Redesigning a minibinder for a HicB-like antitoxin

The target was a HicB-like antitoxin domain protein from an unclassified member of Candidatus Melainabacteria. Its binding site spanned a helix, several strands and nearby loops.

Target sequence: MKNNKKQKVEEYLDLPYSFIVTPEEDNNKIYYVCRIAELPGCLSHGKTPVEAQKNIKDAMYDWIESALVDGYEIPKPLTESEKRITLRIPGTLETKIKLQAKNENKSLNQFIVDKLRYA

Starting binder, 69 residues: MTEKERMIEAIAEGSVRLLKARMASREATAKPEDLRRAMRSEVEFHGGPSATEADVDALLRKIAEGLAQ

In silico complex, binder last:
């Protein structure tokens, strides 16, 4: 069990999770937060972007290990595996977003996804 | 349960996982003021412009509850 858990954690670490580094400010000093978008609460920080990125690997390991110990299912990377959902929307809204999507040379699906992603 | 409440629950659960793991391994944990700052960052990242200090307060309460269990 213990050896399988460690090996399983390392397999997750090799998956293409989304690493996001953002500058933040505290008392007029800039620092950097690195986070894993797919793993809520999995974040690190540093005085430089590189330091924050180095620290995130340890945070990922700990996050995933704790989830496996508790038997929790670990979110897969948001790498473009699409999920199908059915939306019920007002007809006037459908017409509006179809026109807007066409004006932006996007499919309706791409338009909706982009709007939700950057909302 | 609202979308914001679901977001706060997800962040809280993940944060508790990380914090418990670091406590068990005897690694240093963040000071309270650093934790609040990190959780504000998480609420803002996932919640966008609608994020409030009340959301951060709710998140921190759920983290404290999770660590007590």
């Amino acid at each position: 069990m213990k050896n399988n858990k460690k090996q399983k954690v390392e397999e997750y670490l090799d998956l293409p999770y989304s690493f996001i580094v953002t500058p933040e400010e505290d008392n007029n000093k800039i620092y950097y937060v690195c986070r894993i978008a797919e793993l809520p609460g999995c974040l690190s920080h540093g005085k430089t972007p590189v330091e924050a990125q180095k620290n995130i690997k340890d945070a990922m390991y700990d996050w995933i290990e704790s989830a496996l110990v508790d038997g929790y299912e670990i979110p897969k990377p948001l790498t473009e595996s699409e999920k199908r959902i059915t939306l019920r929307i007002p007809g006037t809204l459908e017409t509006k977003i179809k026109l807007q999507a066409k004006n932006e040379n996007k499919s309706l699906n791409q338009f909706i996804v982009d709007k939700l992603r950057y909302a | 349960m609202t979308e914001k409440e679901r977001m706060i629950e997800a962040i809280a659960e993940g944060s508790v996982r990380l914090l418990k793991a670091r406590m068990a391994s005897r690694e240093a944990t963040a000071k309270p003021e650093d934790l609040r700052r990190a959780m504000r960052s998480e609420v803002e990242f996932h919640g966008g412009p609608s994020a409030t200090e009340a959301d951060v307060d709710a998140l921190l309460r759920k983290i404290a509850e999770g660590l007590a269990q």

The binder's first helix lay against Ala59, Trp63, Ser66 and Ala67 of the target's helix, while its third helix met strand residues including Ile20, Glu24, Arg35 and Leu43. In each round, a script edited the best design so far, called the template. All structures and outcomes here were computed, and none was tested experimentally.

1. Provided H46Y was present, the binder's hold on the target was predicted to tighten. His46, on the binder's third helix, had only grazed the target's Ala37. The tyrosine hydrogen-bonded to the target backbone at Ile36 and Ala37 and rested against Pro40. Its longer reach probably let the hydroxyl find the backbone while the ring covered the proline. This variant became the template.

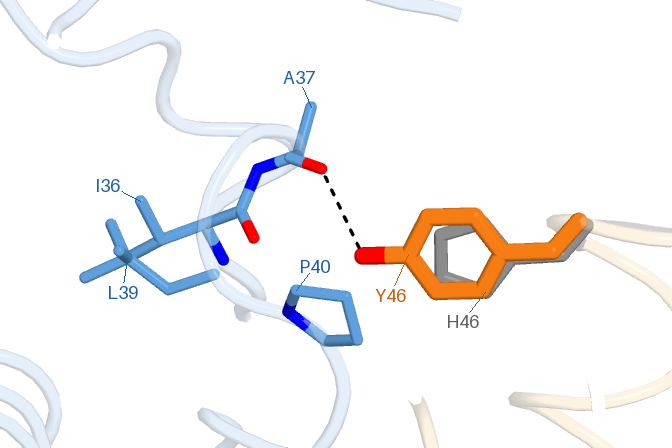
H46Y near the target's Ile36, Ala37 and Pro40, with the old side chain gray, the new one orange and target residues blue. Only one of the repeated predictions is pictured each time, with dashes for its possible hydrogen bonds; the text follows the consensus of the predictions, so the two can differ.

2. The L18F and F45K variant looked, in the prediction, like a far worse binder than the template. It could not be placed reliably on the target. The binder's Leu18 had leaned on the target's Ala59 and Asp62, and its Phe45 had covered Ile20, Arg35 and Ala37. A ring at 18 may have been too bulky, or lysine may have suited the largely nonpolar patch beside Arg35 poorly.

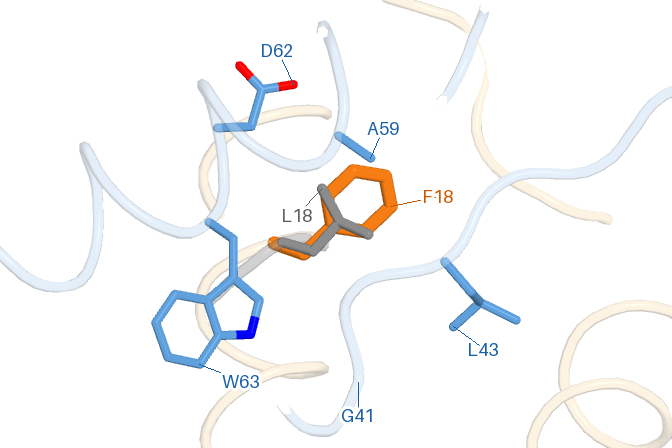
L18F, overlaid on the earlier pose, near the target's Ala59, Asp62 and Trp63.

3. R22N with A38V yielded a binder predicted to grip more firmly than the template. In the binder's loop after the first helix, Arg22 had touched the target's Ala59 and formed a salt bridge with Asp62; asparagine hydrogen-bonded to Asp62 instead. On the third helix, Ala38 had scarcely reached the target's Leu43, whereas valine nestled against both Leu43 and His45. The extra nonpolar contact may have helped, but neither edit was tested alone. Both were carried forward.

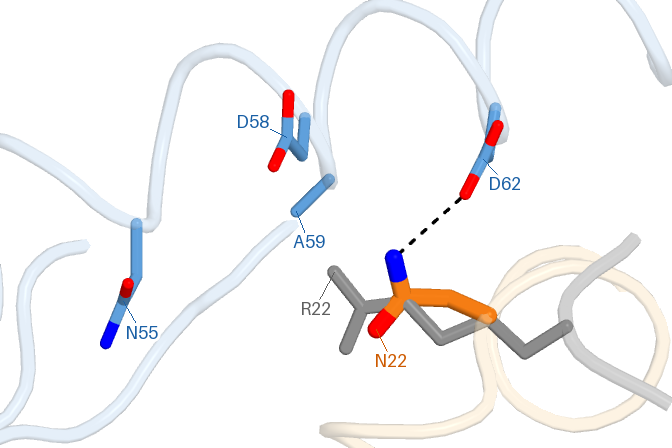
R22N beside the target's Ala59 and Asp62.

4. With S15I and K20R present, the modelled hold loosened sharply. No dependable pose emerged. Both sites lay on the binder's first helix, where Ser15 had brushed the target's Pro40 and Gly41 and Lys20 had made no lasting contact. Isoleucine may have crowded that target loop, though the arginine could not be ruled out.

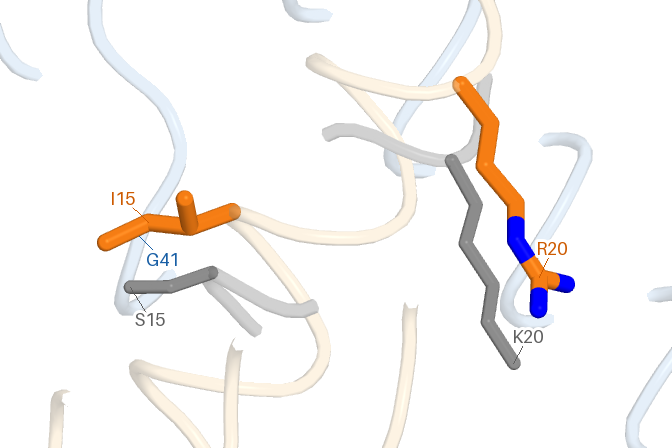
S15I and K20R, with the target's Gly41.

5. The variant carrying I11M, L18Q and A28Y looked like a much weaker binder in the model. Its position on the target was uncertain. The binder's Ile11 had skimmed the target's Pro40 and Gly41, its Leu18 had met Ala59 and Trp63, and its Ala28, on the second helix, had touched His45. A polar amide in a greasy spot, or a large ring in an alanine's space, could have been responsible.

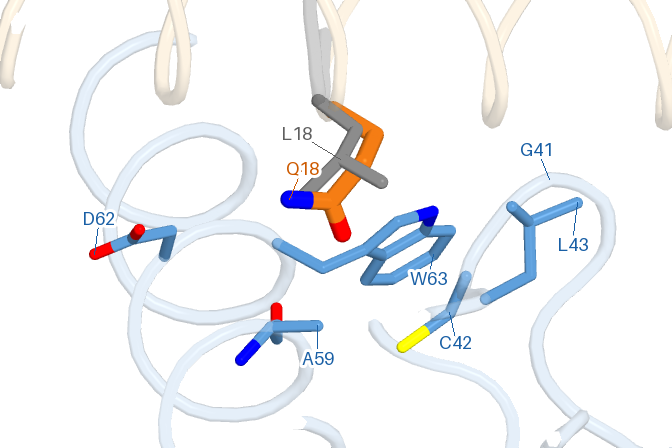
L18Q near the target's Ala59, Asp62 and Trp63.

6. E13F yielded a binder expected to grip far less firmly than the template. Glu13, on the binder's first helix, had no stable partner, while phenylalanine reached the target's Trp63, Ala67 and Tyr72. However, the binder's Arg17 lost Trp63 and Ala67, and its Gly14 lost a backbone hydrogen bond to Trp63. The ring apparently displaced its neighbours, and new contacts elsewhere, including a salt bridge from Arg17 to the target's Asp70, did not compensate.

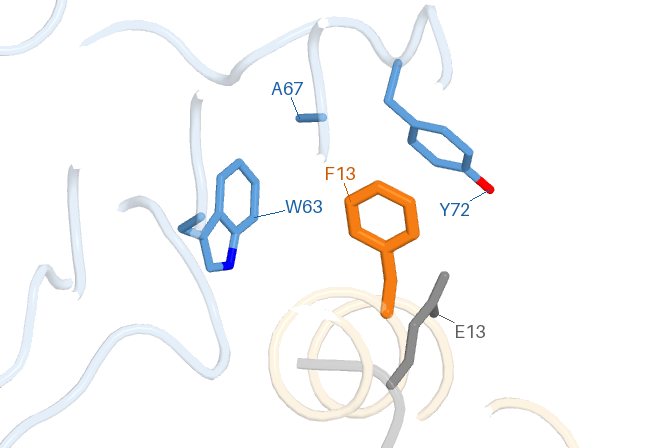
E13F with the target's Trp63, Ala67 and Tyr72.

7. Once G14W was present, the predicted hold became far looser. The model found no convincing way to dock this variant. The binder's Gly14 had sat close enough to the target's Trp63 to hydrogen-bond through its backbone. Glycine has no side chain, and this close approach probably left no room for a tryptophan.

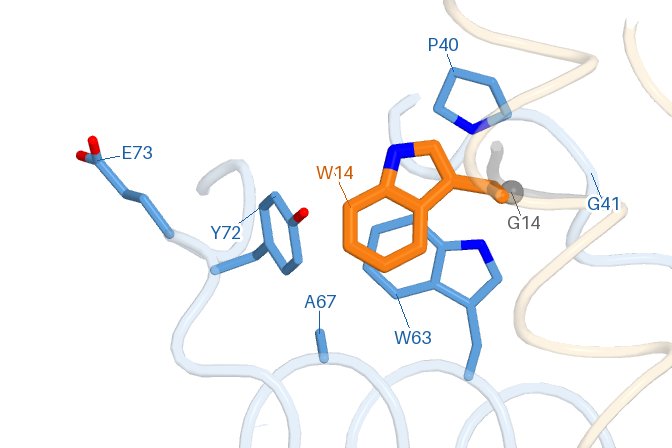
G14W amid the target's Pro40, Gly41, Trp63 and Tyr72.

8. The E13Q, R17E and Y46W variant was predicted to be a far poorer binder than the template. The binder's Gln13 picked up the target's Tyr72. Glu17 hydrogen-bonded to the target's Ser66, but gave up arginine's contacts with Trp63 and Ala67 and put a negative charge near Asp70. Trp46 lay against the target's Ala37 and Pro40 without tyrosine's hydrogen bond to the backbone. The binder's Asn22 also let go of Asp62. Charge repulsion and lost bonds may all have contributed.

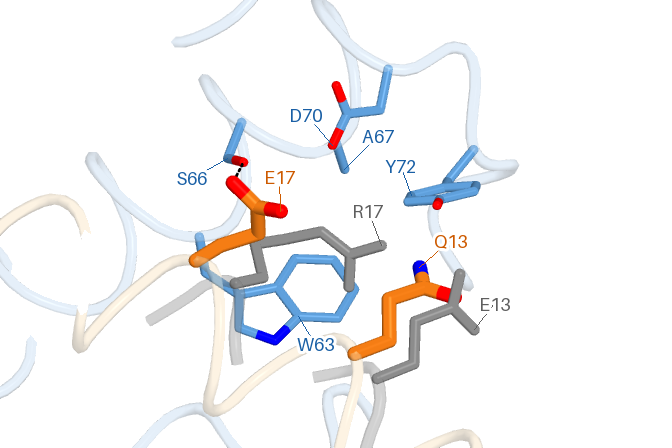
R17E and E13Q near the target's Trp63, Ser66, Asp70 and Tyr72.

9. R17K with F45Q gave a binder whose computed grip was much weaker. It had no trustworthy pose. Lysine kept the charge of the binder's Arg17 but lacked the flat tip that may have suited the target's Trp63, Ser66 and Ala67. Glutamine removed the ring that had covered the target's Ile20, Arg35 and Ala37. Either loss could have mattered.

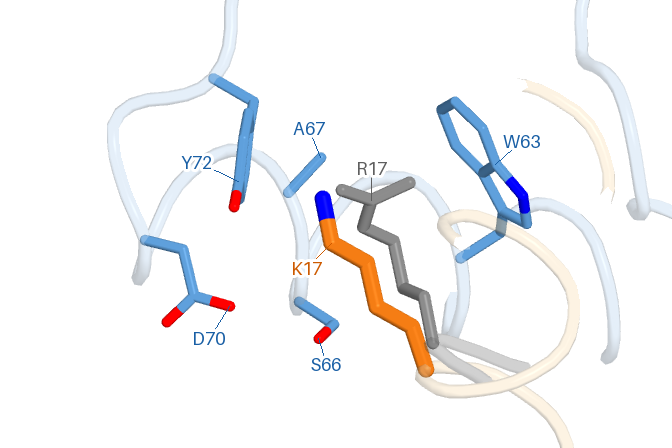
R17K, overlaid on the earlier pose, beside the target's Trp63, Ser66 and Ala67.

10. With R17Y, D34N and R37N in place, the hold was predicted to slacken greatly. The binder's Tyr17 kept arginine's partners and added the target's Asp70 and Tyr72, while Asn34 removed a negative charge near the target's Asp26. On the third helix, however, Arg37 had lain along the target's Asp26 and Tyr31, with a salt bridge to one and a hydrogen bond to the other. Asparagine hardly reached Glu25 and Asp26. That lost coverage, or the missing charge at 17, may have outweighed the gains.

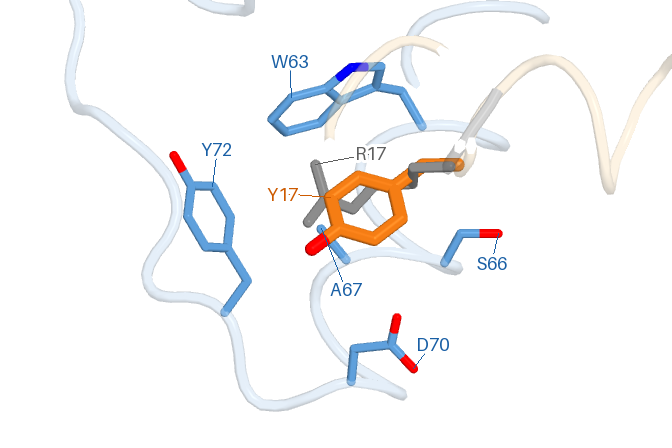
R17Y with the target's Trp63, Ser66, Asp70 and Tyr72.

11. The E13I, R37Y and S41P variant looked far worse than the template in predicted binding. The binder's Ile13 found no partner. Tyr37 lost the salt bridge but stayed against the target's Asp26 and Tyr31 and hydrogen-bonded to His45. Pro41 lacked the hydroxyl with which serine could bond to the target's Glu24 and Arg35, and it may have distorted the third helix. Farther away, the binder's Gly14 and Asn22 lost their hydrogen bonds, suggesting a wider shift.

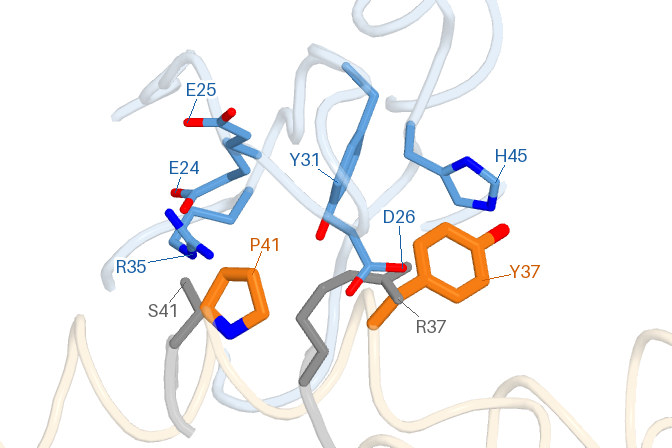
R37Y and S41P near the target's Glu24, Asp26, Tyr31, Arg35 and His45.

12. M23K yielded a binder predicted to grip more firmly than the template. Neither side chain at this second-helix position made a steady contact with the target, so the contacts did not explain the gain. The edit joined the template.

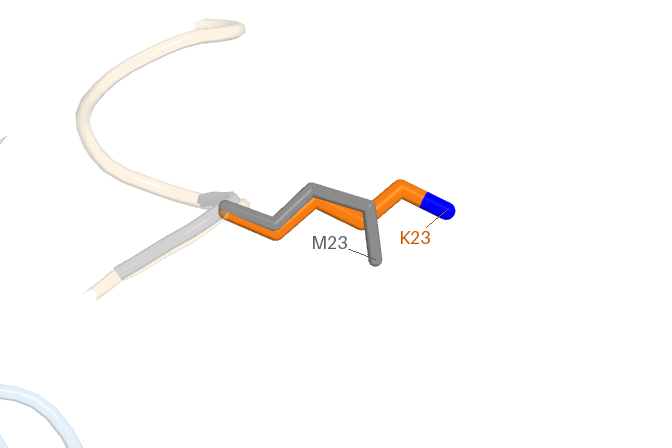
M23K, with the old binder overlaid on the new pose and no target residue close enough to draw.

13. Provided G47L was present, the modelled hold stayed about the same. Neither glycine nor leucine engaged the target from this spot on the third helix, although the binder's neighbouring Tyr46 gained contact with the target's Ala37. The template kept its glycine.

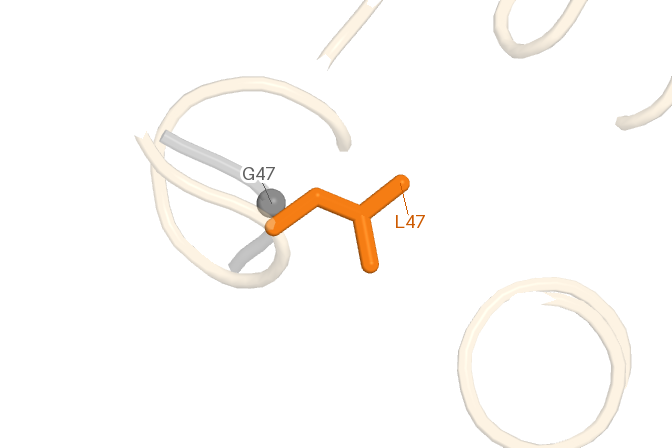
G47L, with no target residue near enough to show.

14. The G14S, S25D and F45I variant looked like a much worse binder in the prediction. No reliable complex was found. Serine added bulk where the binder's Gly14 had approached the target's Trp63, and aspartate put a charge where Ser25 had grazed the target's Leu43. Isoleucine, though nonpolar, may not have covered the target's Ile20, Arg35 and Ala37 as the flat ring had. The effects could not be separated.

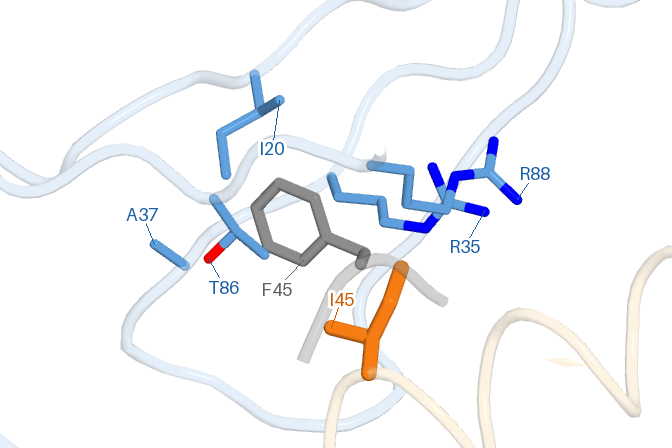
F45I near the target's Ile20, Arg35 and Ala37.

15. I11D, G14A and F45G produced a binder expected to grip far less firmly. Its pose was unresolved. Aspartate brought a charge beside the target's Pro40 and Gly41, alanine added a methyl group near Trp63, and glycine stripped away the ring over Ile20 and Ala37. Any of these could have unseated the binder.

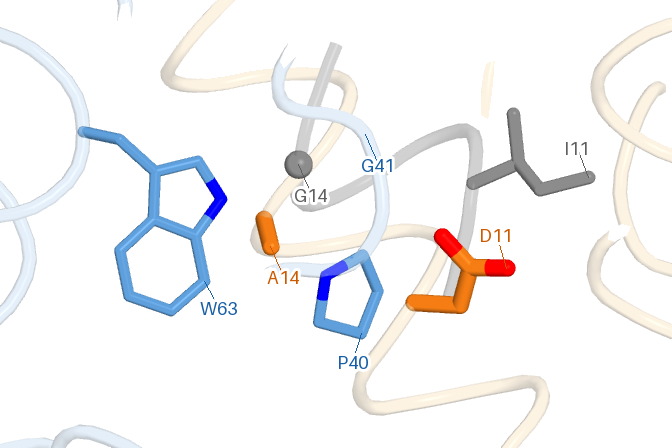
G14A and I11D near the target's Pro40, Gly41 and Trp63.

16. With A24K, R37L and P49E present, the hold was predicted to tighten. The binder's Leu37 gave up arginine's salt bridge and hydrogen bond but still lay against the target's Asp26 and Tyr31, so those polar bonds appeared dispensable. Lys24, on the second helix, just reached the target's Asn55, and loop position 49 stayed out of contact. The binder's Asp34 no longer sat near the target's Asp26, though its Glu44 came near the target's Glu24. No edit could be credited alone, and all three entered the template.

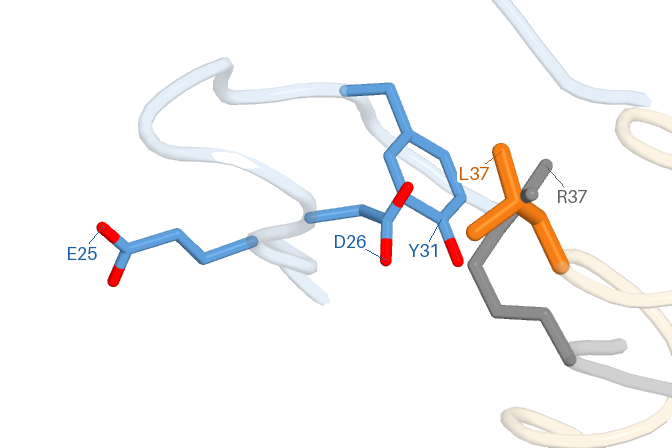
R37L beside the target's Glu25, Asp26 and Tyr31.

17. The V38P, E42D and E44D variant looked like a far weaker binder than the template in the model. It could not be positioned with confidence. The binder's Val38 had met the target's Leu43 and His45, while its Glu42 had formed a salt bridge with Arg35 and a hydrogen bond to the backbone of Gly41. Proline may have kinked the third helix, and Asp42 may have been too short to reach. Position 44 kept the negative charge that had sat near the target's Glu24.

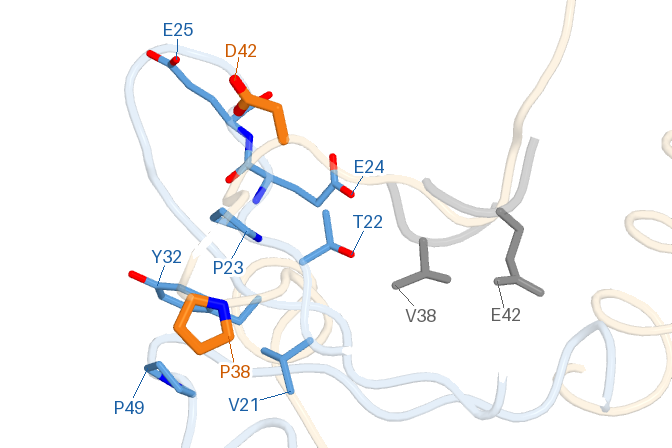
E42D and V38P, overlaid on the earlier pose, with the target's Pro23, Glu24 and Glu25.

The best design came from round 16 and carried R22N, M23K, A24K, R37L, A38V, H46Y and P49E. It had a confidently modelled interface and was predicted to bind far better than the start.

Final sequence: MTEKERMIEAIAEGSVRLLKANKKSREATAKPEDLRLVMRSEVEFYGGESATEADVDALLRKIAEGLAQ

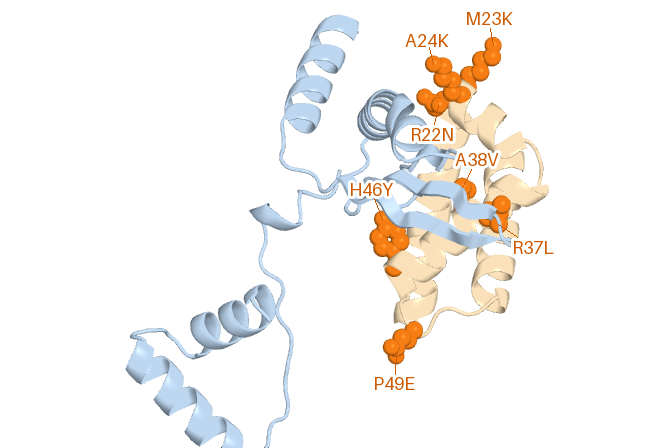
The final complex, with the target pale blue, the binder pale orange and side chains that differ from the start as orange spheres.

Along the binder's first helix and the following loop, the predictions favored Gly14 close against the target's Trp63, Arg17 stretching across Trp63 to Asp70, Leu18 on Ala59 and Asn22 bonded to Asp62. On the third helix, they favored Leu37 against the target's Tyr31, a compact nonpolar Val38 on Leu43 and His45, and polar Ser41 and Glu42 bonded to Arg35. Two aromatics completed the interface: Phe45 over the target's Ile20 and Ala37, and Tyr46, with its ring on Pro40 and a hydrogen bond to the Ala37 backbone. Lysine was preferred at binder position 23, for no evident reason.

The clearest things to avoid were large rings at binder positions 13 and 14, each predicted to be very costly alone. Replacing Arg17, Leu18 or Phe45, or putting proline in the third helix, also accompanied large predicted losses, but always alongside other edits, so those warnings were less certain.